The target is an RNA-binding protein from Desulfobulbaceae bacterium A2, possibly a single domain of it.

Target sequence: MCQIRVVLEEDGKQTTVMEQVTGLEVARDGVRLSTFFEAPLILPAVRISRIDFLAGTVVLTGEHADATTS

Starting minibinder sequence: SPSSEASLRIWQELIEMFRRRAPDEELGRNIVEQMEELRDEAAGVPPELLERLRRMLEAKDDEDVMLRAALQLMQALREARERRRRQ

Here is the predicted structure of the unmutated complex.
């Protein structure tokens, strides 16, 4: 059974965001993830950076429009 | 086999489509490089499934559709690999 897992990667570290994802939608500034039983989770300010086909993993990264540290 | 040859031909077409339609160069490179390395696994994917994915991509040139196709490829490859491991 293949399950799709979505992780967020920051500075080479991956944090699992959601497992058993059934739907993924790309919006202007983020992604929308869904499972069978839950309302979609909206993740702002991320984009898809990589897909690992055999692992079944979608890797997200932060979208930094301005390199501002405040 | 004729089924494997059909799958590999469609696989090559899908590689080209992902290369041209990826939303950015890094993601496109990531997808294409993996698909090139997974050609043996792709031979075990039913060509009808790959053809449906190709049709989906042809129907709409949208990032959402491209990513949905990539996710379905993930599932198909993992299923094909699991089927071979049981044999």
């Amino acid at each position: 059974m293949c399950q799709i897992r979505v992780v967020l990667e920051e500075d080479g570290k991956q944090t699992t965001v959601m497992e058993q994802v059934t739907g993924l939608e790309v919006a202007r500034d983020g992604v929308r993830l869904s499972t069978f039983f839950e309302a979609p989770l909206i993740l702002p300010a991320v984009r898809i950076s990589r897909i690992d086909f055999l692992a079944g993993t979608v890797v997200l990264t932060g979208e930094h429009a301005d390199a501002t540290t405040s | 086999s004729p089924s494997s040859e059909a799958s590999l031909r469609i696989w090559q077409e899908l590689i080209e489509m992902f290369r041209r339609r990826a939303p950015d160069e890094e993601l496109g490179r990531n997808i294409v490089e993996q698909m090139e390395e997974l050609r043996d696994e792709a031979a075990g994917v039913p060509p009808e499934l790959l053809e449906r994915l190709r049709r989906m991509l042809e129907a709409k040139d949208d990032e959402d559709v491209m990513l949905r196709a990539a996710l379905q490829l993930m599932q198909a490859l993992r299923e094909a690999r699991e089927r071979r491991r049981r044999q």

All structures and outcomes here are computed, so statements about binding describe the predicted quality of the interface and rest on no experiment.

The first mutant changes binder leucine 67 to isoleucine, in helix 4, and is predicted to bind more tightly than the starting design. Either side chain rests against target Val26 and Ile48. Elsewhere, binder Leu27 gains contact with target Ile51, while binder Met74 and Gln75 lose target Ile51 and Ile4, respectively. Branching closer to the backbone may seat the helix differently, though the contacts offer no clear cause. This mutant becomes the working design.

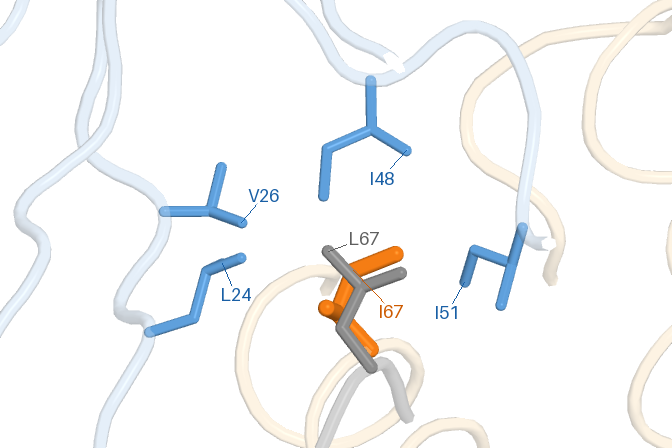
Binder leucine 67 to isoleucine, with the old side chain in gray, the new one in orange, and target Leu24, Val26, Ile48 and Ile51 in blue. Each close-up shows one of several predicted models, with close polar atoms joined by dashes; the discussion ignores those that don't recur across predictions.

Mutating binder leucine 27 to phenylalanine, in helix 2, gives a poorer predicted binder. Leucine lies along the target strand from Ile48 to Ile51, and the ring keeps these neighbors except Ser49. Both residues are hydrophobic, so the larger, flatter shape is probably at fault. Leucine stays.

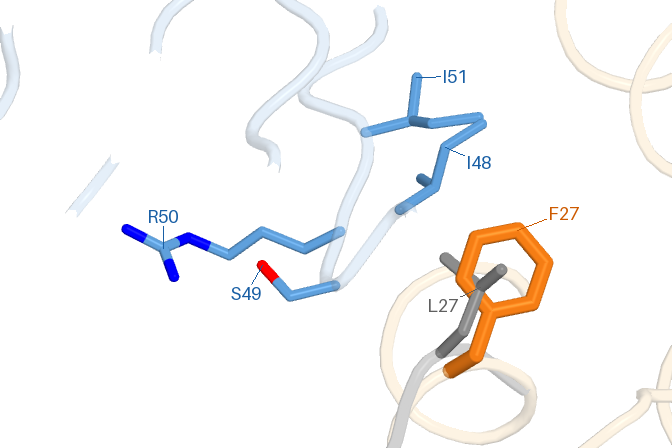
Binder leucine 27 to phenylalanine, beside target Ile48, Ser49, Arg50 and Ile51.

A double mutant in binder helix 2, isoleucine 31 to lysine with glutamine 34 to methionine, scores far below the working design. Both original residues touch target Phe53, and the glutamine also hydrogen bonds to the backbone of target Ile51 and Phe53. The mutant cannot be placed reliably on the target, so its contacts are unknown. A charge beside the hydrophobic ring, the loss of the amide, or both could be responsible. Neither mutation is kept.

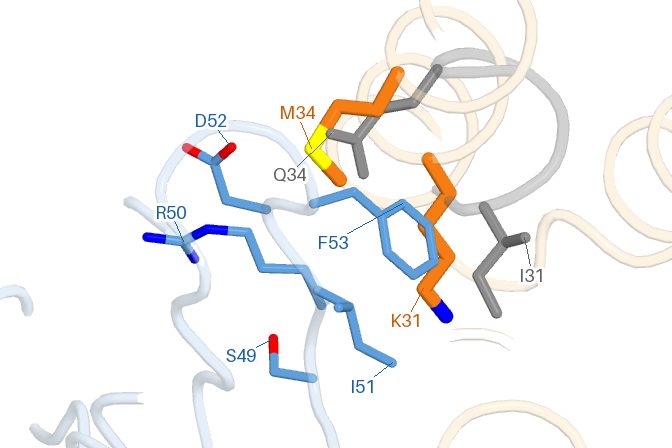
Binder isoleucine 31 to lysine and glutamine 34 to methionine, with target residues Ser49 through Phe53.

Changing binder isoleucine 31 to alanine together with methionine 74 to leucine is predicted to be strongly deleterious. In the working design these residues meet target Phe53 from different helices, and the methionine also reaches target Ile4 and Gly56. No dependable model of the mutant complex emerges. Shortening both side chains may leave the ring poorly covered, but their effects cannot be separated, and both mutations are dropped.

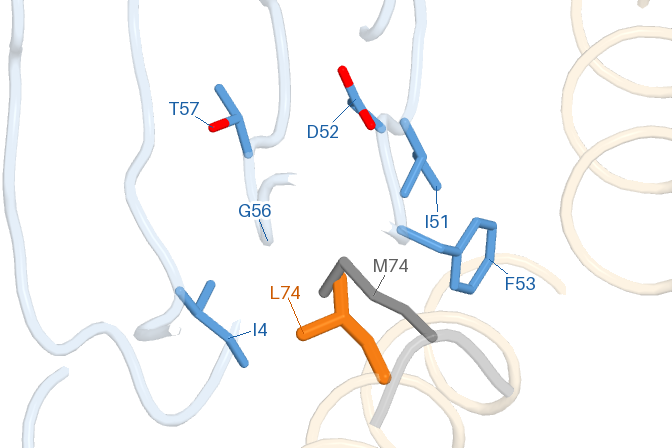
Binder methionine 74 to leucine, near target Ile4, Ile51, Phe53 and Gly56.

The pairing of binder glutamate 26 to lysine and methionine 35 to glutamine is predicted to be neutral. The glutamate's salt bridge to target Arg47 gives way to a lysine near the similarly charged target Arg50, and the glutamine does not maintain the methionine's contact with target Phe53. New contacts, from binder Glu41 to target Leu54 and from binder Ala70 to target Phe53, may offset these losses in helix 2. The working design is unchanged.

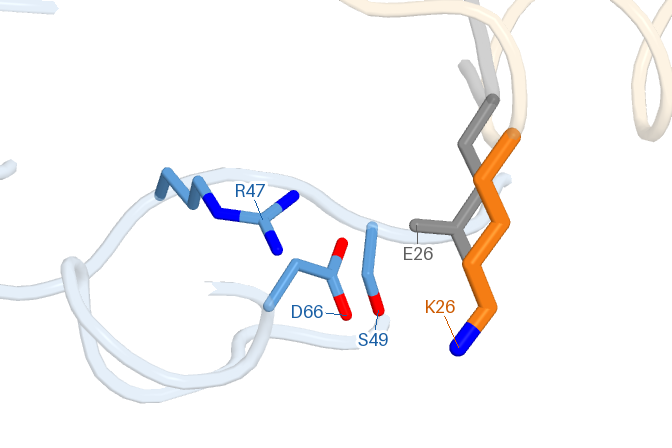
Binder glutamate 26 to lysine, shown with target Arg47 and Ser49.

With binder alanine 43 to arginine, predicted binding is about the same. Neither residue at this helix 2 position makes lasting contact with the target, which likely explains why the added size and charge matter little. Alanine is retained.

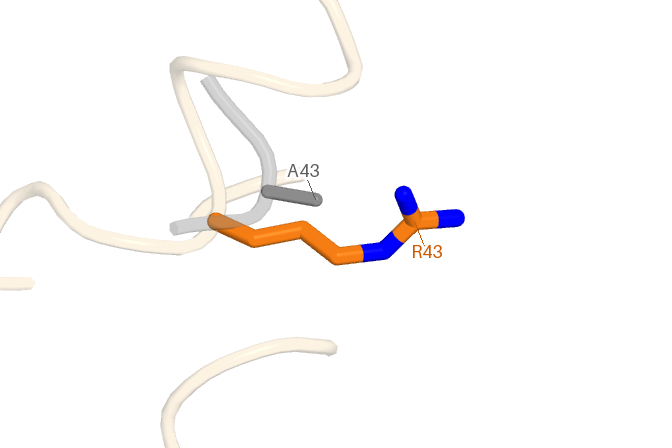
Binder alanine 43 to arginine, with no target residue near enough to draw.

In helix 4, binder leucine 73 to methionine scores about level with the working design. The flexible methionine reaches target Phe53, whereas the leucine has no consistent target partner in this comparison. An added contact evidently need not improve an interface, and the mutation is set aside.

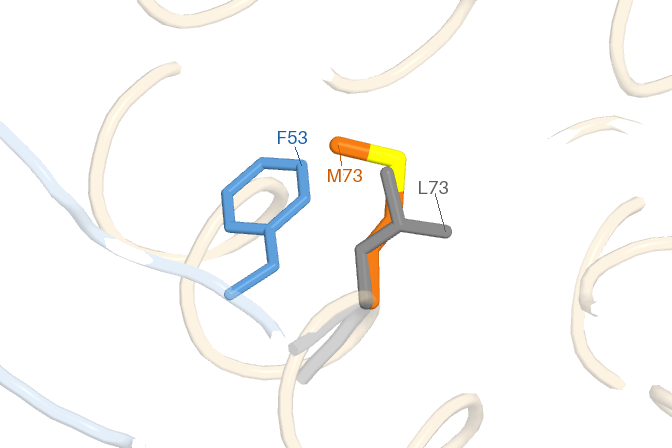
Binder leucine 73 to methionine, next to target Phe53.

Binder glutamine 12 to glutamate is predicted to be neutral. This helix 1 position has no stable contact with the target in either form, so the new negative charge presumably has little there to attract or repel. Glutamine remains.

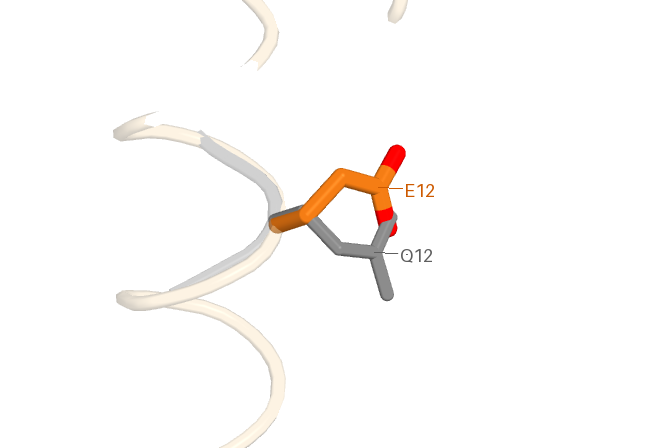
Binder glutamine 12 to glutamate, with no target residue within drawing range.

Combining binder asparagine 30 to glutamine with glutamine 34 to glutamate weakens predicted binding. The longer amide at position 30 preserves the contact with target Arg50 and the hydrogen bond to the backbone of target Ile51. Binder Glu34 still bonds to the backbone of target Phe53, but loses the bond to Ile51 and sits close to the target's negatively charged Asp52. Binder Leu27 and Ile31 also part from target Ile51 and Phe53, respectively. Charge repulsion is a plausible cause, although neither mutation is tested alone. Both are discarded.

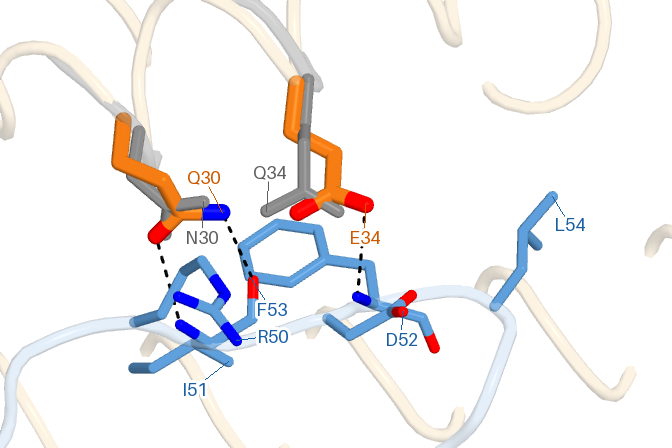
Binder asparagine 30 to glutamine and glutamine 34 to glutamate, along target residues Arg50 through Leu54.

The mutant carrying binder leucine 27 to arginine is predicted to bind much more weakly. Arginine hydrogen bonds to the backbone of target Ile48 and touches Ser49, but it gives up leucine's packing against target Ile48, Arg50 and Ile51 and brings a positive charge near target Arg47. Binder Ile31, Gln75 and Arg78 also lose packing against target Phe53, Cys2 and Leu54, respectively. The hydrogen bond apparently cannot make up for repulsion and lost nonpolar contact, and leucine is kept.

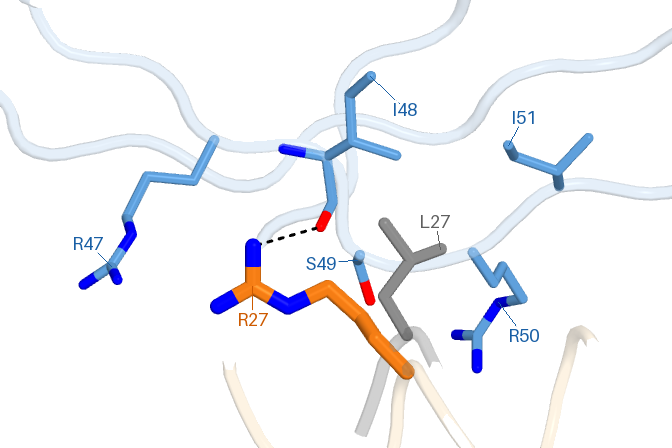
Binder leucine 27 to arginine, with target residues Arg47 through Ile51.

Binder asparagine 30 to histidine scores below the working design. Histidine retains the contact with target Arg50 and the backbone hydrogen bond to target Ile51. It also presses against Ile51, which binder Leu27 no longer touches. The ring may crowd a site better suited to a small amide, and the mutation is not adopted.

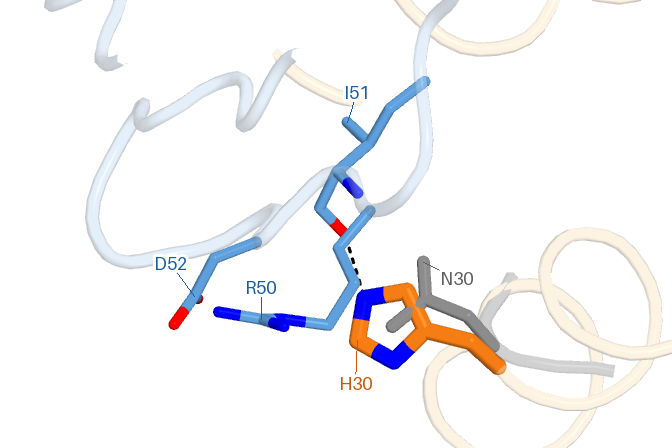
Binder asparagine 30 to histidine, beside target Arg50, Ile51 and Asp52.

In helix 4, binder glutamate 63 to leucine together with aspartate 64 to asparagine is predicted to be beneficial. The glutamate has no steady target partner, whereas leucine settles against target Val26. Asparagine keeps the aspartate's hydrogen bond to the backbone of that valine and adds contact with target Glu25. Target Leu24 now meets binder Ile67 instead of Leu71. Added hydrophobic contact and less negative charge near target Glu25 could each contribute. Both mutations enter the working design.

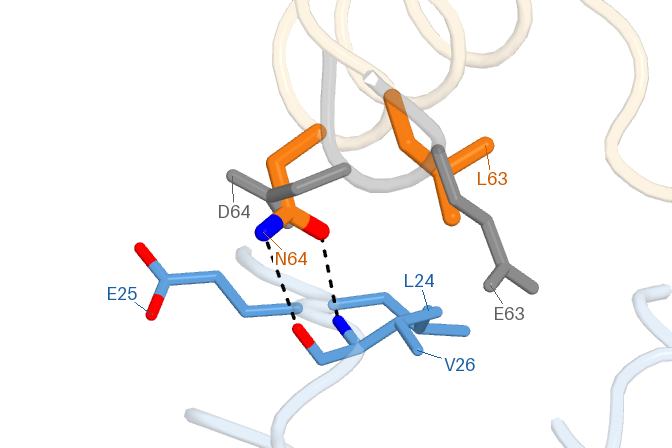
Binder glutamate 63 to leucine and aspartate 64 to asparagine, with target Leu24, Glu25 and Val26.

Mutating binder alanine 70 to tyrosine yields a poorer predicted binder. The helix 4 alanine only grazes target Ile51 and Phe53. Tyrosine lies against both, reaches target Val58 and hydrogen bonds to the backbone of target Asp52, while binder Met74 gains target Cys2. These extra contacts do not explain the result, though fitting so large a ring may carry a cost. Alanine stays.

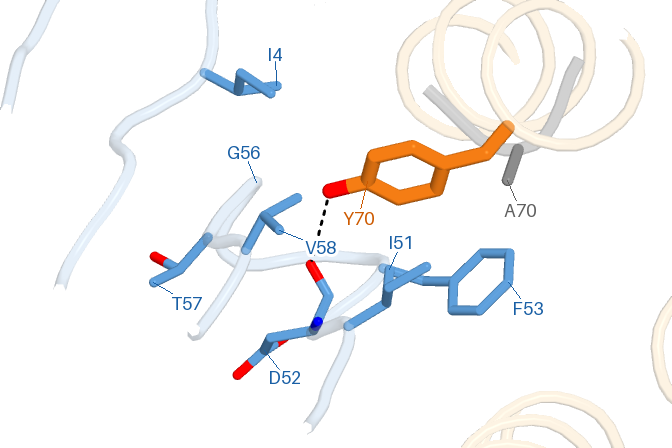
Binder alanine 70 to tyrosine, among target Ile51, Asp52, Phe53 and Val58.

With binder leucine 27 to aspartate and leucine 38 to glutamine, predicted binding is far weaker. Binder Leu27 rests on target Ile48 and Arg50, but the short, charged aspartate merely brushes Ile48, and binder Asn30 loses its packing against Arg50. Position 38 touches target Leu54 either way. Lost hydrophobic contact at position 27 would agree with the arginine result, although the glutamine may share the blame. The pair is rejected.

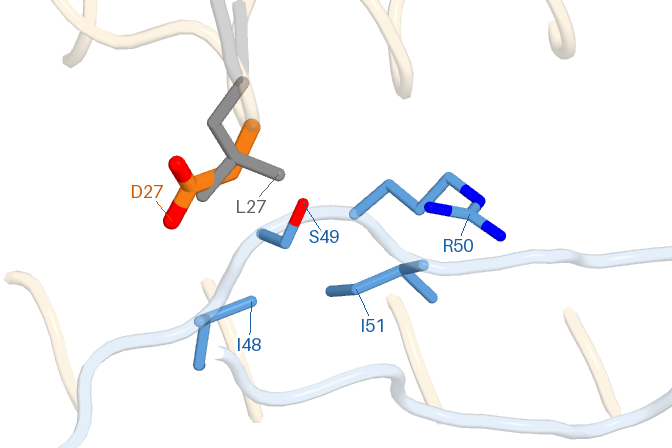
Binder leucine 27 to aspartate, near target Ile48, Ser49, Arg50 and Ile51.

Binder glutamine 34 to asparagine scores above the working design. The shorter amide still touches target Phe53 and hydrogen bonds to its backbone, while giving up the bond to target Ile51. Binder Leu71 also picks up target Gly23. A shorter reach may let the helices sit more comfortably, but the contacts alone do not establish this. The mutation is carried forward.

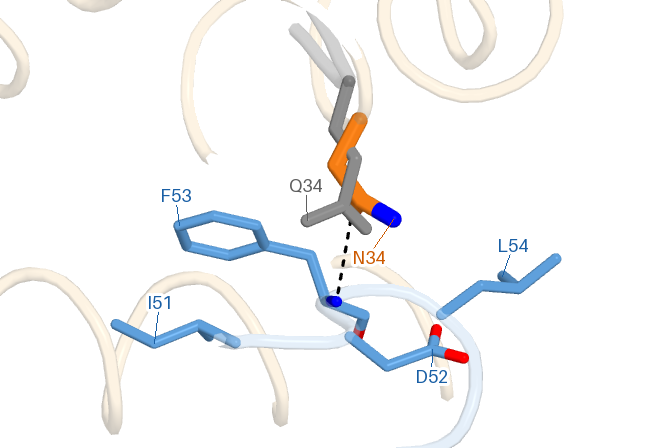
Binder glutamine 34 to asparagine, with target Ile51, Asp52, Phe53 and Leu54.

Changing binder asparagine 34 to isoleucine is predicted to be deleterious. Isoleucine touches target Asp52 and Phe53, but its side chain cannot form asparagine's hydrogen bond to the Phe53 backbone. That polar group is probably left without a good partner, and asparagine is retained.

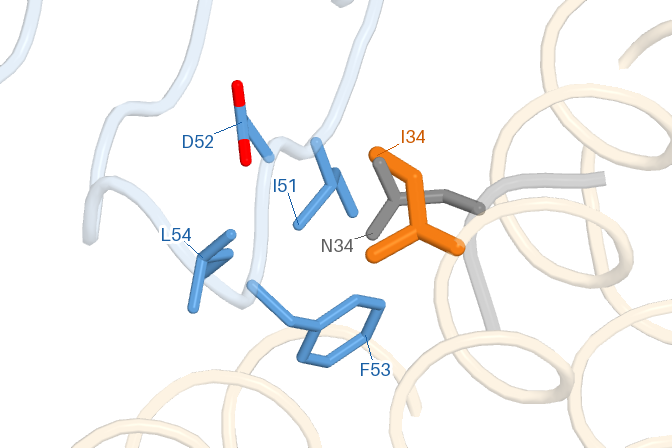
Binder asparagine 34 to isoleucine, beside target residues Ile51 through Leu54.

The best design overall combines glutamine 34 to asparagine, glutamate 63 to leucine, aspartate 64 to asparagine and leucine 67 to isoleucine. It is a far better predicted binder than the starting design, and its interface is modelled with confidence.

Final sequence: SPSSEASLRIWQELIEMFRRRAPDEELGRNIVENMEELRDEAAGVPPELLERLRRMLEAKDDLNVMIRAALQLMQALREARERRRRQ

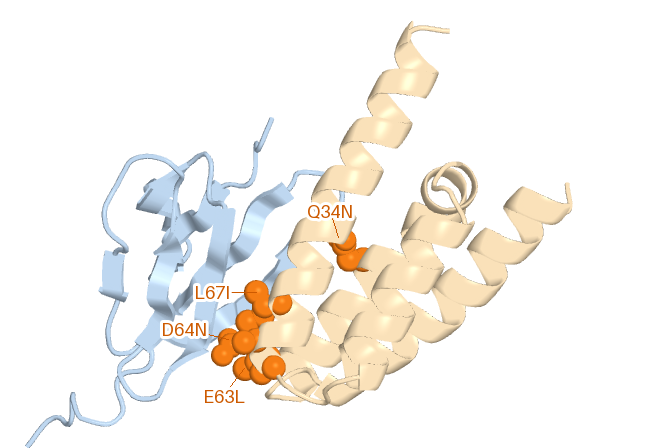
The whole final complex, with the target in pale blue, the binder in pale orange and the side chains that differ from the start as orange spheres.

Against this target, the predictions favor hydrophobic packing from binder helices 2 and 4, supported by small, neutral amides that bond to exposed backbone. Binder Ile31, Met35, Ala70, Leu73, Met74 and Leu77 surround target Phe53, with alanine preferred over tyrosine at position 70. Leucine is the best residue tried at binder position 27, against target Ile48 and Arg50, and isoleucine is preferred at position 67, against target Leu24 and Ile48. Binder Asn30 and Asn34 suit the backbone of target Ile51 and Phe53, while binder Leu63 and Asn64 are favored as a pair beside target Glu25 and Val26.

The predictions disfavor charge or an aromatic ring at binder position 27, bulkier rings at positions 30 and 70, and a nonpolar residue at position 34. Double mutants also argue for caution in replacing binder Ile31 or Met74, or in placing an acid near target Asp52. Mutations away from the interface make little predicted difference, and within it, fit appears to matter more than added contacts.